# Designing a minibinder against an Aspergillus inhibitor I9 domain

A tyrosine sits in a loop of the target, an inhibitor I9 domain-containing protein from Aspergillus subgenus Circumdati. Beside it lie strands that mix hydrophobic side chains with glutamates, and a 91-residue helical minibinder is modelled against this surface. All structures and binding effects described here are computed; none is measured.

Target sequence: MPVIVYVADREMFRDDDSIFHEILASHGIQKGDYEVELYATFPMLIFDELSDDVISELETIEVVQIERVD

Starting binder: MSEEARRRIRVRGFFRVLQMSLEAYARETGDTERARAILELFREAWRNPKKSEELFSRAVRLASSSPDPDFLKRIVGEAISDFRRLRREMQ

The predicted pose of the binder on its target:
């Protein structure tokens, strides 16, 4: 089930050392493991699948919103 | 994932990102009505591509007359750019 992740803070996505990237890295998710749409406003990430544990951790970040796609 | 599903996700994502940006503007200024109107202009532009340039001009005018025109004009300008790119990629 695909999962869409919106990062409503460009600097959080661009900063490789941000909490956003720390969480992904702690679960073995690297650049290239997901598709990125670089809209001029906010980045949107598309995962073919994403575990509930990762989703729960990412949702602790205020600027992150996540949608599951049926 | 099929190419058709990916295209639908990209359109859905564009409007979600635009909505989130306009909500940030509305939160900062209290101008929820203008934000709502601009979002609907982009939705109508997607439904009726022949009118998109007219609808973009209206969105720019709404942004220019807003309480924070620099912020809202940036959102609208970026959305127009993204909209055009997305439309081209789907042809």
């Amino acid at each position: 089930m695909p999962v869409i992740v919106y990062v409503a803070d460009r600097e959080m996505f661009r900063d490789d050392d941000s909490i956003f990237h720390e969480i992904l890295a702690s679960h073995g998710i690297q650049k290239g493991d997901y598709e990125v749409e670089l809209y001029a406003t906010f980045p949107m990430l598309i995962f073919d699948e994403l575990s509930d544990d990762v989703i729960s951790e990412l949702e602790t970040i205020e600027v992150v919103q996540i949608e599951r796609v049926d | 994932m099929s190419e058709e599903a990916r295209r639908r996700i990209r359109v859905r994502g564009f409007f979600r990102v635009l909505q989130m940006s306009l909500e940030a503007y509305a939160r900062e200024t209290g101008d929820t009505e203008r934000a709502r109107a601009i979002l609907e202009l982009f939705r109508e532009a997607w439904r009726n591509p022949k009118k998109s340039e007219e609808l973009f001009s209206r969105a720019v005018r709404l942004a220019s007359s807003s309480p924070d025109p620099d912020f809202l004009k940036r959102i609208v300008g970026e959305a127009i750019s993204d909209f055009r790119r997305l439309r081209r990629e789907m042809q």

The binder's helix 1 lies across the target's strands and reaches the loop tyrosine, Tyr39, while helix 4 meets the same loop. Each variant is compared with the baseline, the best design so far. Replacements always refer to the binder.

## R12N/V17F

In helix 1, Arg12 forms a salt bridge with target Glu67, and Val17 packs against target Tyr6, Tyr39 and Phe42. The variant is a predicted loss. Asn12 has no steady contact, while Phe17 additionally reaches target Pro43 and Met44, and binder Ile20's forerunner, Met20, leaves target Tyr6. The missing charge or the bulkier ring could be responsible.

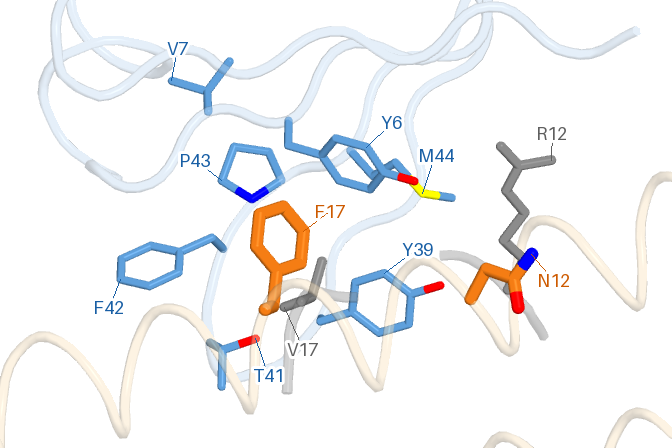
V17F and R12N near target Tyr6, Tyr39, Phe42 and Met44, with old side chains gray, new ones orange and target residues blue. In every panel, a dashed line is a polar contact in that particular model; a bond that most other predictions lack is treated as absent in the text.

## R10L/M20I

Also in helix 1, Arg10 has a salt bridge to target Glu37 and a backbone hydrogen bond to Tyr39. Met20 rests on target Tyr6, Phe42 and Gln65. This pair comes out ahead in the prediction and becomes the baseline. Leu10 packs against Glu37 and keeps the backbone bond, while Ile20 retains methionine's partners. Branched hydrophobic side chains may fit more snugly, and losing Arg10 may relieve repulsion from nearby binder Arg74.

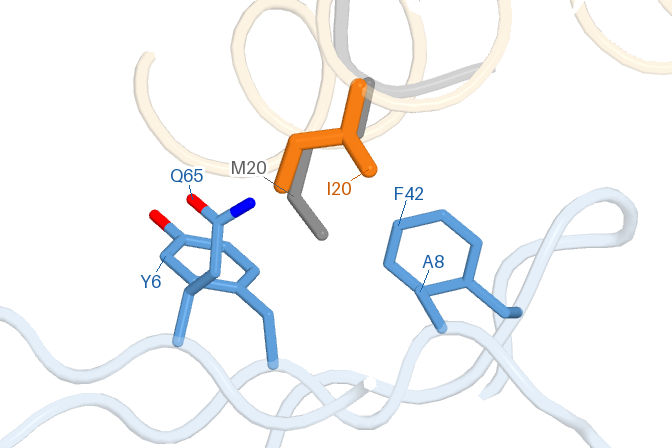
M20I beside target Tyr6, Ala8, Phe42 and Gln65.

## R43K

Binder Arg43, in helix 2, has no steady contact with the target. The prediction is essentially unchanged, so the baseline stays. Lysine makes no lasting contact either, as expected of a conservative replacement away from the interface.

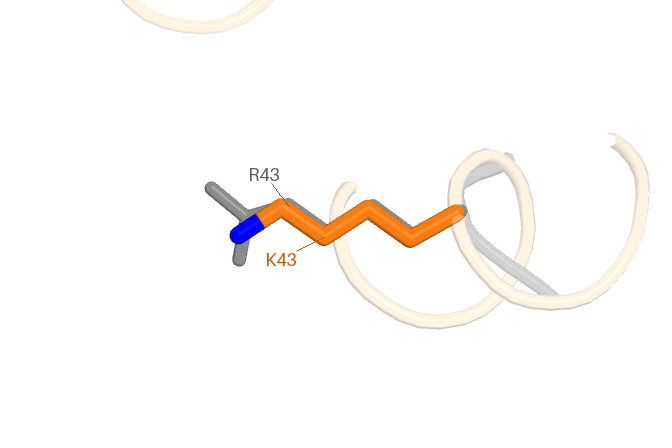
R43K, with no target residue close enough to draw.

## R6F/G13A/R16I

Along helix 1, Arg6 pairs with target Glu35, and Gly13 grazes target Tyr6, Tyr39 and Met44. Arg16 packs on target Tyr6, hydrogen-bonds to Gln65 and pairs with Glu67. The result is a large predicted loss, and the model cannot place the binder reliably. Removing positive charges from an acidic surface may contribute, as may adding a methyl group where glycine allows a close approach.

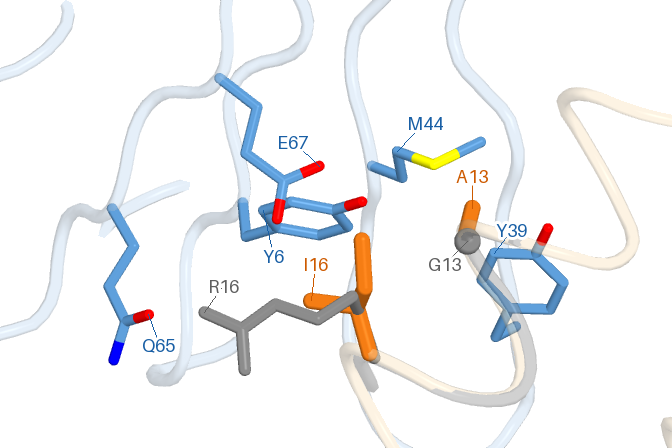
R16I and G13A laid onto the baseline pose, near target Tyr6, Tyr39, Met44, Gln65 and Glu67.

## S21P/D82A

Ser21 in helix 1 brushes target Thr41 and Phe42. Asp82 in helix 4 lies against the target's Tyr39 and Ala40, accepting a hydrogen bond from the Ala40 backbone. The variant comes out far behind in the prediction. Pro21 packs on Phe42, Ala82 keeps only Tyr39, and binder Leu10 loses its backbone bond. Alanine cannot replace aspartate's hydrogen bond, and proline may distort the helix.

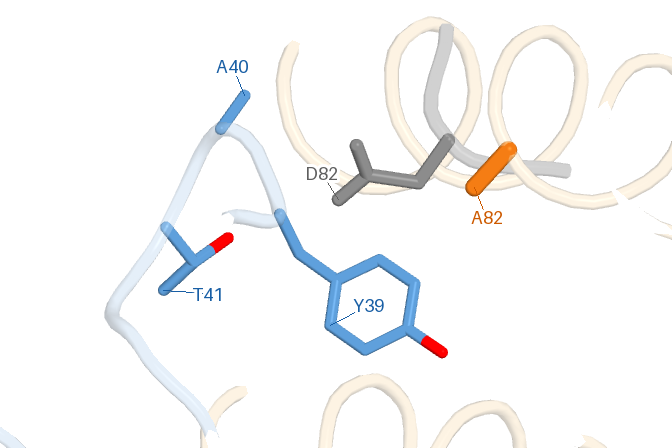
D82A beside target Tyr39, Ala40 and Thr41.

## R12K/R85Q

Arg12 pairs with target Glu67, and Arg85 in helix 4 pairs with target Glu37. Replacing both brings a large predicted loss. Lys12 hardly reaches its glutamate, and Gln85 has no stable partner. Charge alone may be insufficient at position 12, since lysine is shorter than arginine, although the neutral residue at 85 could also explain the result.

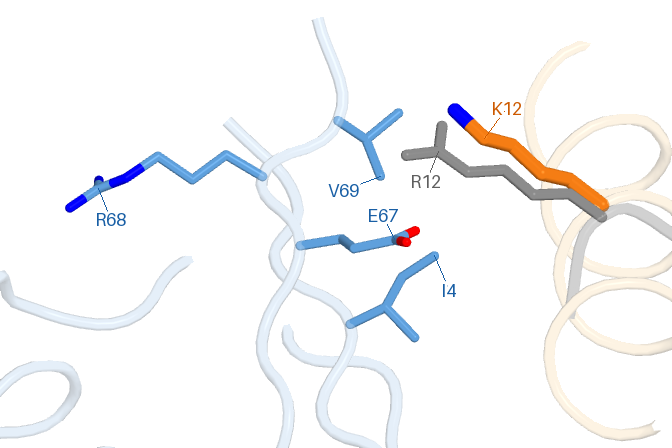
R12K near target Ile4, Glu67, Arg68 and Val69.

## A5L/R16K/A79N

Ala5 in helix 1 has no steady contact, Arg16 engages target Tyr6, Gln65 and Glu67, and Ala79 in helix 4 grazes target Thr41. Together the replacements give a predicted gain, and all are carried forward. Leu5 lightly touches target Pro2 and Val69, and Asn79 hydrogen-bonds to Thr41. Lys16 gives up Gln65 but keeps the packing and salt bridge. The added contacts may help, but no replacement can be credited individually.

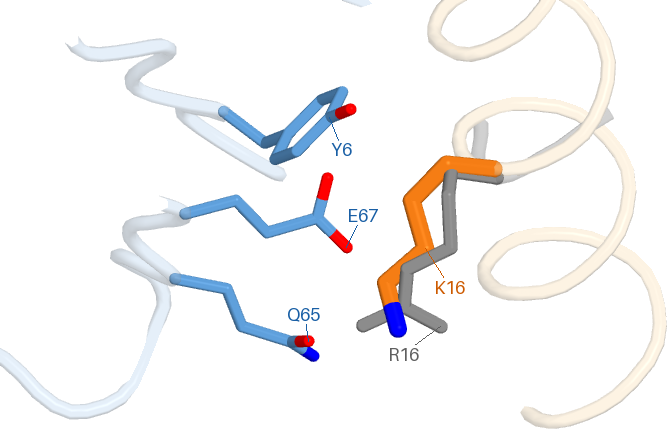
R16K beside target Tyr6, Gln65 and Glu67.

## F14N

Phe14 in helix 1 packs against target Tyr39. Asparagine comes out ahead in the prediction and joins the baseline. Asn14 makes a backbone hydrogen bond to Tyr39. Elsewhere, binder Ile9 gains target Met44, and binder Glu78 packs on and hydrogen-bonds to target Thr41 as Asn79 lets go. A smaller polar side chain probably lets both helices settle better around the loop.

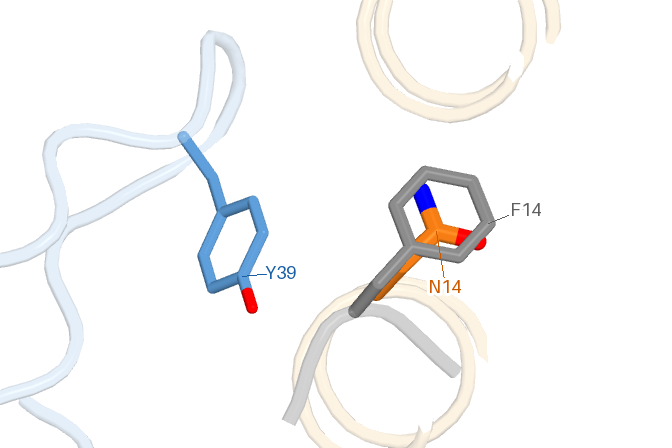
F14N beside target Tyr39.

## D31E/W46R/E78D

Neither the binder's loop residue Asp31 nor Trp46 in helix 2 steadily touches the target. Glu78 in helix 4 rests on target Ala40 and Thr41, hydrogen-bonding to the latter. A predicted loss follows. Glu31 and Arg46 remain out of contact, and Asp78 keeps only Ala40. Aspartate may be too short to reach Thr41, though removing tryptophan could also affect the binder's fold.

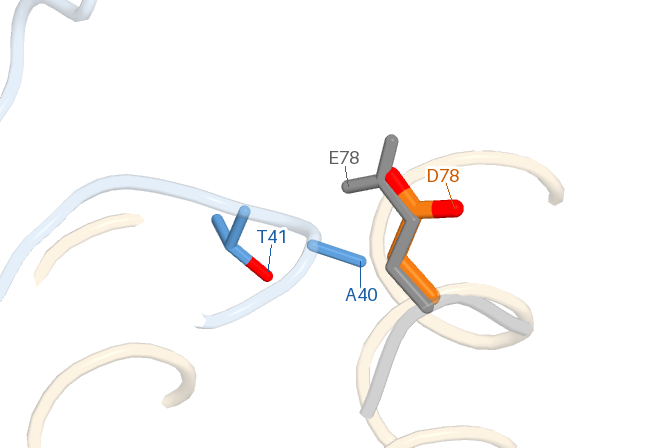
E78D beside target Ala40 and Thr41.

## R6K/R85N

Arg6 and Arg85 form salt bridges with target Glu35 and Glu37, respectively. The prediction puts this variant far behind. Lys6 preserves its bridge and adds packing on target Ile46, but Asn85 makes no steady contact. Binder Glu78 also trades its hydrogen bond with target Thr41 for a salt bridge to target Arg10. The lost pairing with Glu37 is the likelier cause, echoing the variant with R85Q.

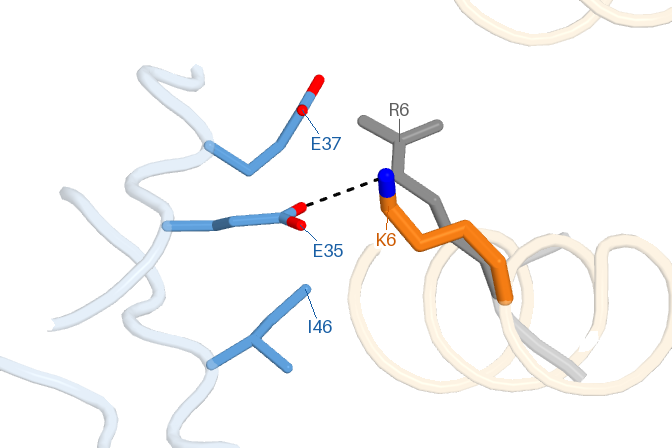
R6K near target Glu35, Glu37 and Ile46.

## L5M/S21G/D82Y

Leu5 lightly touches target Pro2 and Val69, Ser21 brushes target Thr41 and Phe42, and Asp82 contacts target Tyr39 and the Ala40 backbone. The combination is a large predicted loss. Met5 and Gly21 make only glancing contacts, while Tyr82 packs on target Glu37 and Tyr39 without bonding to Ala40. The ring seems a poor substitute for a compact hydrogen-bond acceptor, and glycine may weaken helix 1.

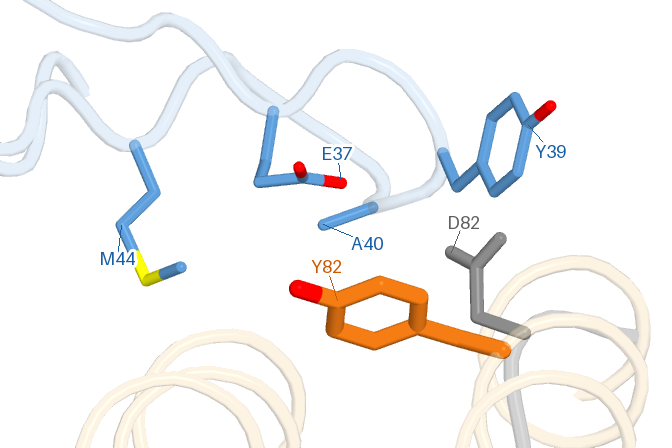
D82Y near target Glu37, Tyr39, Ala40 and Met44.

## D82Y/R85I

These helix 4 replacements remove Asp82, with its bond to target Ala40, and Arg85, with its bridge to target Glu37. The variant falls far behind in the prediction. Tyr82 hydrogen-bonds to Glu37 and packs on it and Tyr39, but Ile85 finds no partner. Binder Asn14 loses its bond to Tyr39, and Lys16 its bridge to target Glu67, suggesting that changes in helix 4 can unsettle helix 1.

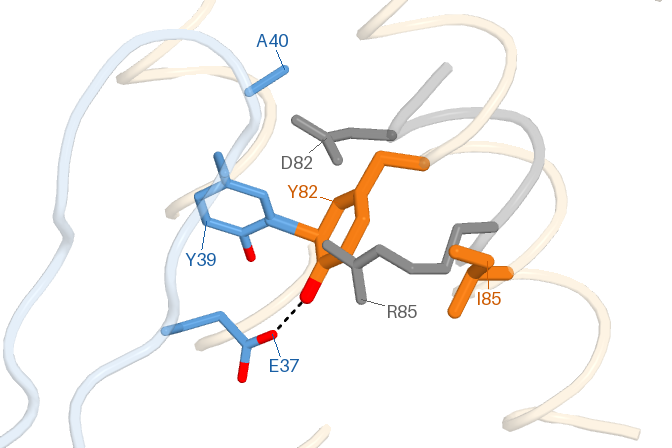
D82Y and R85I beside target Glu37, Tyr39 and Ala40.

## I75Q

Ile75 in helix 4 only skims target Thr41. Its replacement alone causes a large predicted loss. Gln75 touches Thr41 just as lightly, but binder Ile9 loses target Met44, and Glu78 loses its Thr41 hydrogen bond. The direct contact does not explain the outcome; isoleucine may instead support the packing that positions the helices.

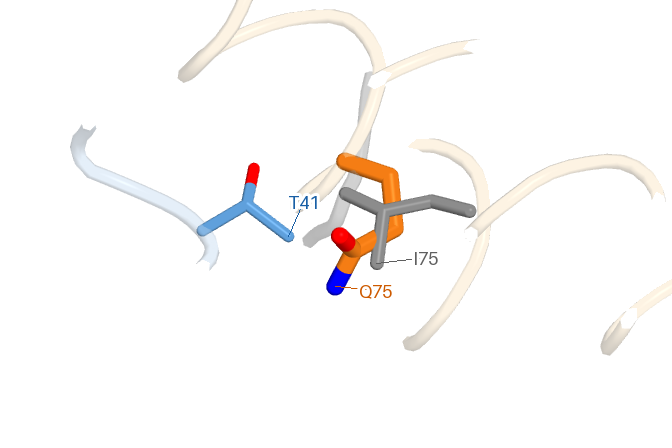
I75Q beside target Thr41.

## M1Y/R12Y

Met1, at the binder's N-terminus, packs on target Pro2, and Arg12 pairs with target Glu67. The tyrosines come out far behind in the prediction. Tyr1 keeps Pro2, adds target Ile46 and hydrogen-bonds to Glu35. Tyr12 packs on and hydrogen-bonds to Glu67. These contacts look productive, but a neutral hydroxyl may not compensate for the lost salt bridge.

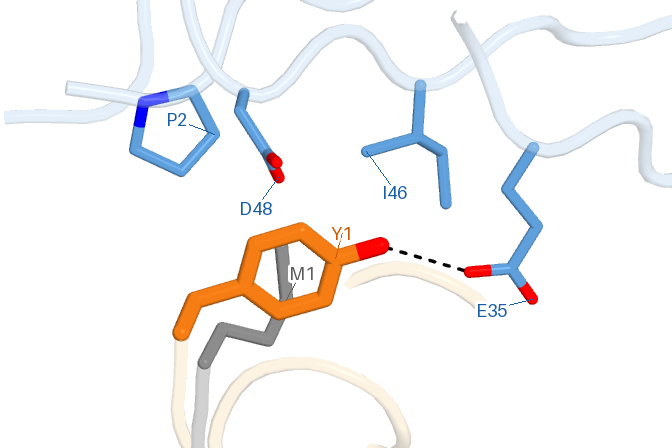
M1Y near target Pro2, Glu35, Ile46 and Asp48.

## L10H/G13F/E78V

Leu10 contacts target Glu37 and Tyr39, Gly13 lies close to target Tyr6, Tyr39 and Met44, and Glu78 engages target Ala40 and Thr41. The predicted loss is large, with no dependable binding pose. Phenylalanine probably crowds the space left by glycine, consistent with the variant containing G13A. Valine also cannot make glutamate's hydrogen bond, and histidine's contribution is unresolved.

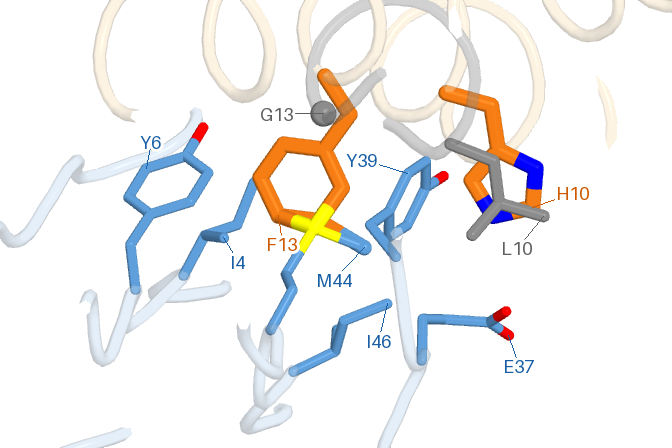
G13F and L10H near target Tyr6, Glu37, Tyr39 and Met44.

## I9Y/L10F/N14M

In helix 1, Ile9 packs among target Ile4, Met44, Ile46 and Val69. Leu10 rests on target Glu37, and both it and Asn14 make backbone hydrogen bonds to Tyr39. This variant gives a large predicted loss. Tyr9 shifts toward target Glu67 and Tyr6, Phe10 moves onto Tyr39, Phe42 and Met44, and Met14 scarcely touches Phe42. Both bonds to Tyr39 disappear, and binder Val17 leaves the target's tyrosines. The larger side chains appear to push the helix out of register.

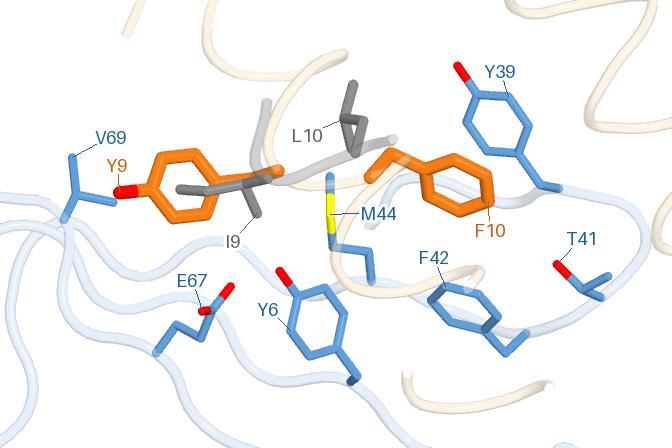
I9Y and L10F, with the old binder laid onto the new pose, near target Tyr6, Tyr39, Phe42, Met44 and Glu67.

## I9M/R12Y/D82L

Ile9 occupies the hydrophobic patch around target Ile4, Arg12 pairs with target Glu67, and Asp82 bonds to the target's Ala40 backbone. In the prediction, the variant ends far behind. Met9 exchanges target Met44 for Pro2, Tyr12 again offers Glu67 a neutral hydrogen bond, and Leu82 touches only Tyr39. Binder Leu10 also leaves target Glu37 and Tyr39. Hydrophobic packing seems unable to replace the polar anchors.

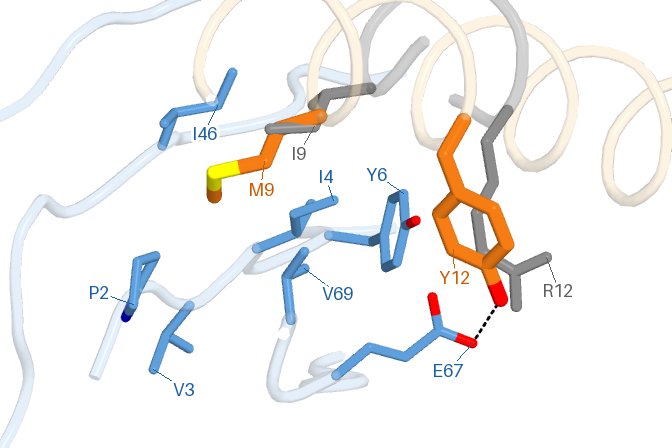
I9M and R12Y near target Pro2, Ile4, Ile46, Glu67 and Val69.

## L10Q/I75N

Leu10 packs against target Glu37 and bonds to Tyr39, while Ile75 grazes target Thr41. The outcome is a large predicted loss. Gln10 hydrogen-bonds to Glu37 and retains the backbone bond. Asn75 still skims Thr41, but binder Glu78 stops packing there. Since I75Q alone had a large effect, a polar residue at 75 could account for this result without implicating Gln10.

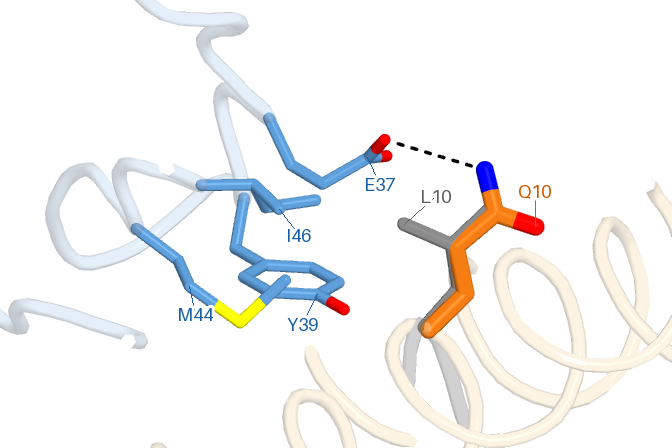
L10Q near target Glu37, Tyr39, Met44 and Ile46.

## The resulting design

The best design carries A5L/R10L/F14N/R16K/M20I/A79N. It comes out far ahead of the starting binder in the prediction, with a confidently modelled interface.

Final binder: MSEELRRRILVRGNFKVLQISLEAYARETGDTERARAILELFREAWRNPKKSEELFSRAVRLASSSPDPDFLKRIVGENISDFRRLRREMQ

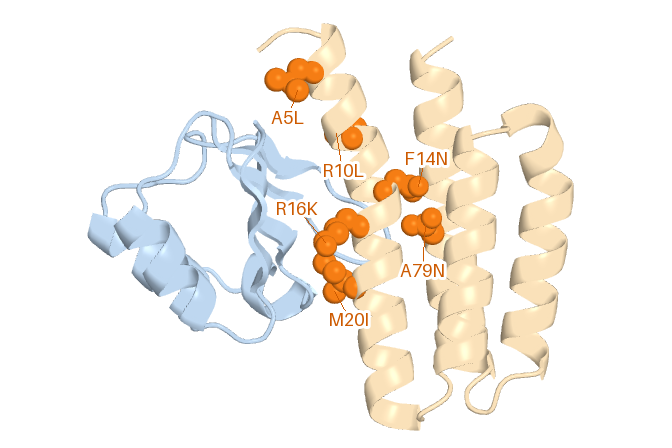
The whole final complex, with the target pale blue, the binder pale orange and side chains that differ from the start shown as orange spheres.

## What this target wants from a binder

The predictions favor a close-fitting helix 1 with moderate-sized hydrophobic side chains. Binder Ile9 covers target Ile4, Met44, Ile46 and Val69, Leu10 rests on target Glu37, and Val17 and Ile20 meet the target's aromatic cluster around Tyr6 and Phe42. Glycine at 13 appears to leave needed room, and asparagine is preferred to phenylalanine at 14, beside target Tyr39.

Around this core, the predictions favor positive partners for the target's glutamates: binder Arg6 for Glu35, Arg12 and Lys16 for Glu67, and Arg85 for Glu37. On helix 4, they favor the reach of Glu78 toward target Thr41, the compact acceptor Asp82 against the target's Ala40 backbone, and isoleucine at 75 despite its faint contact.

The changes to avoid are extra bulk at positions 9 and 13, aromatic rings at 10, polar residues at 75, and removal of Arg12, Asp82 or Arg85. Only the effects of F14N and I75Q at the interface are isolated, so the other preferences are inferred from combined replacements.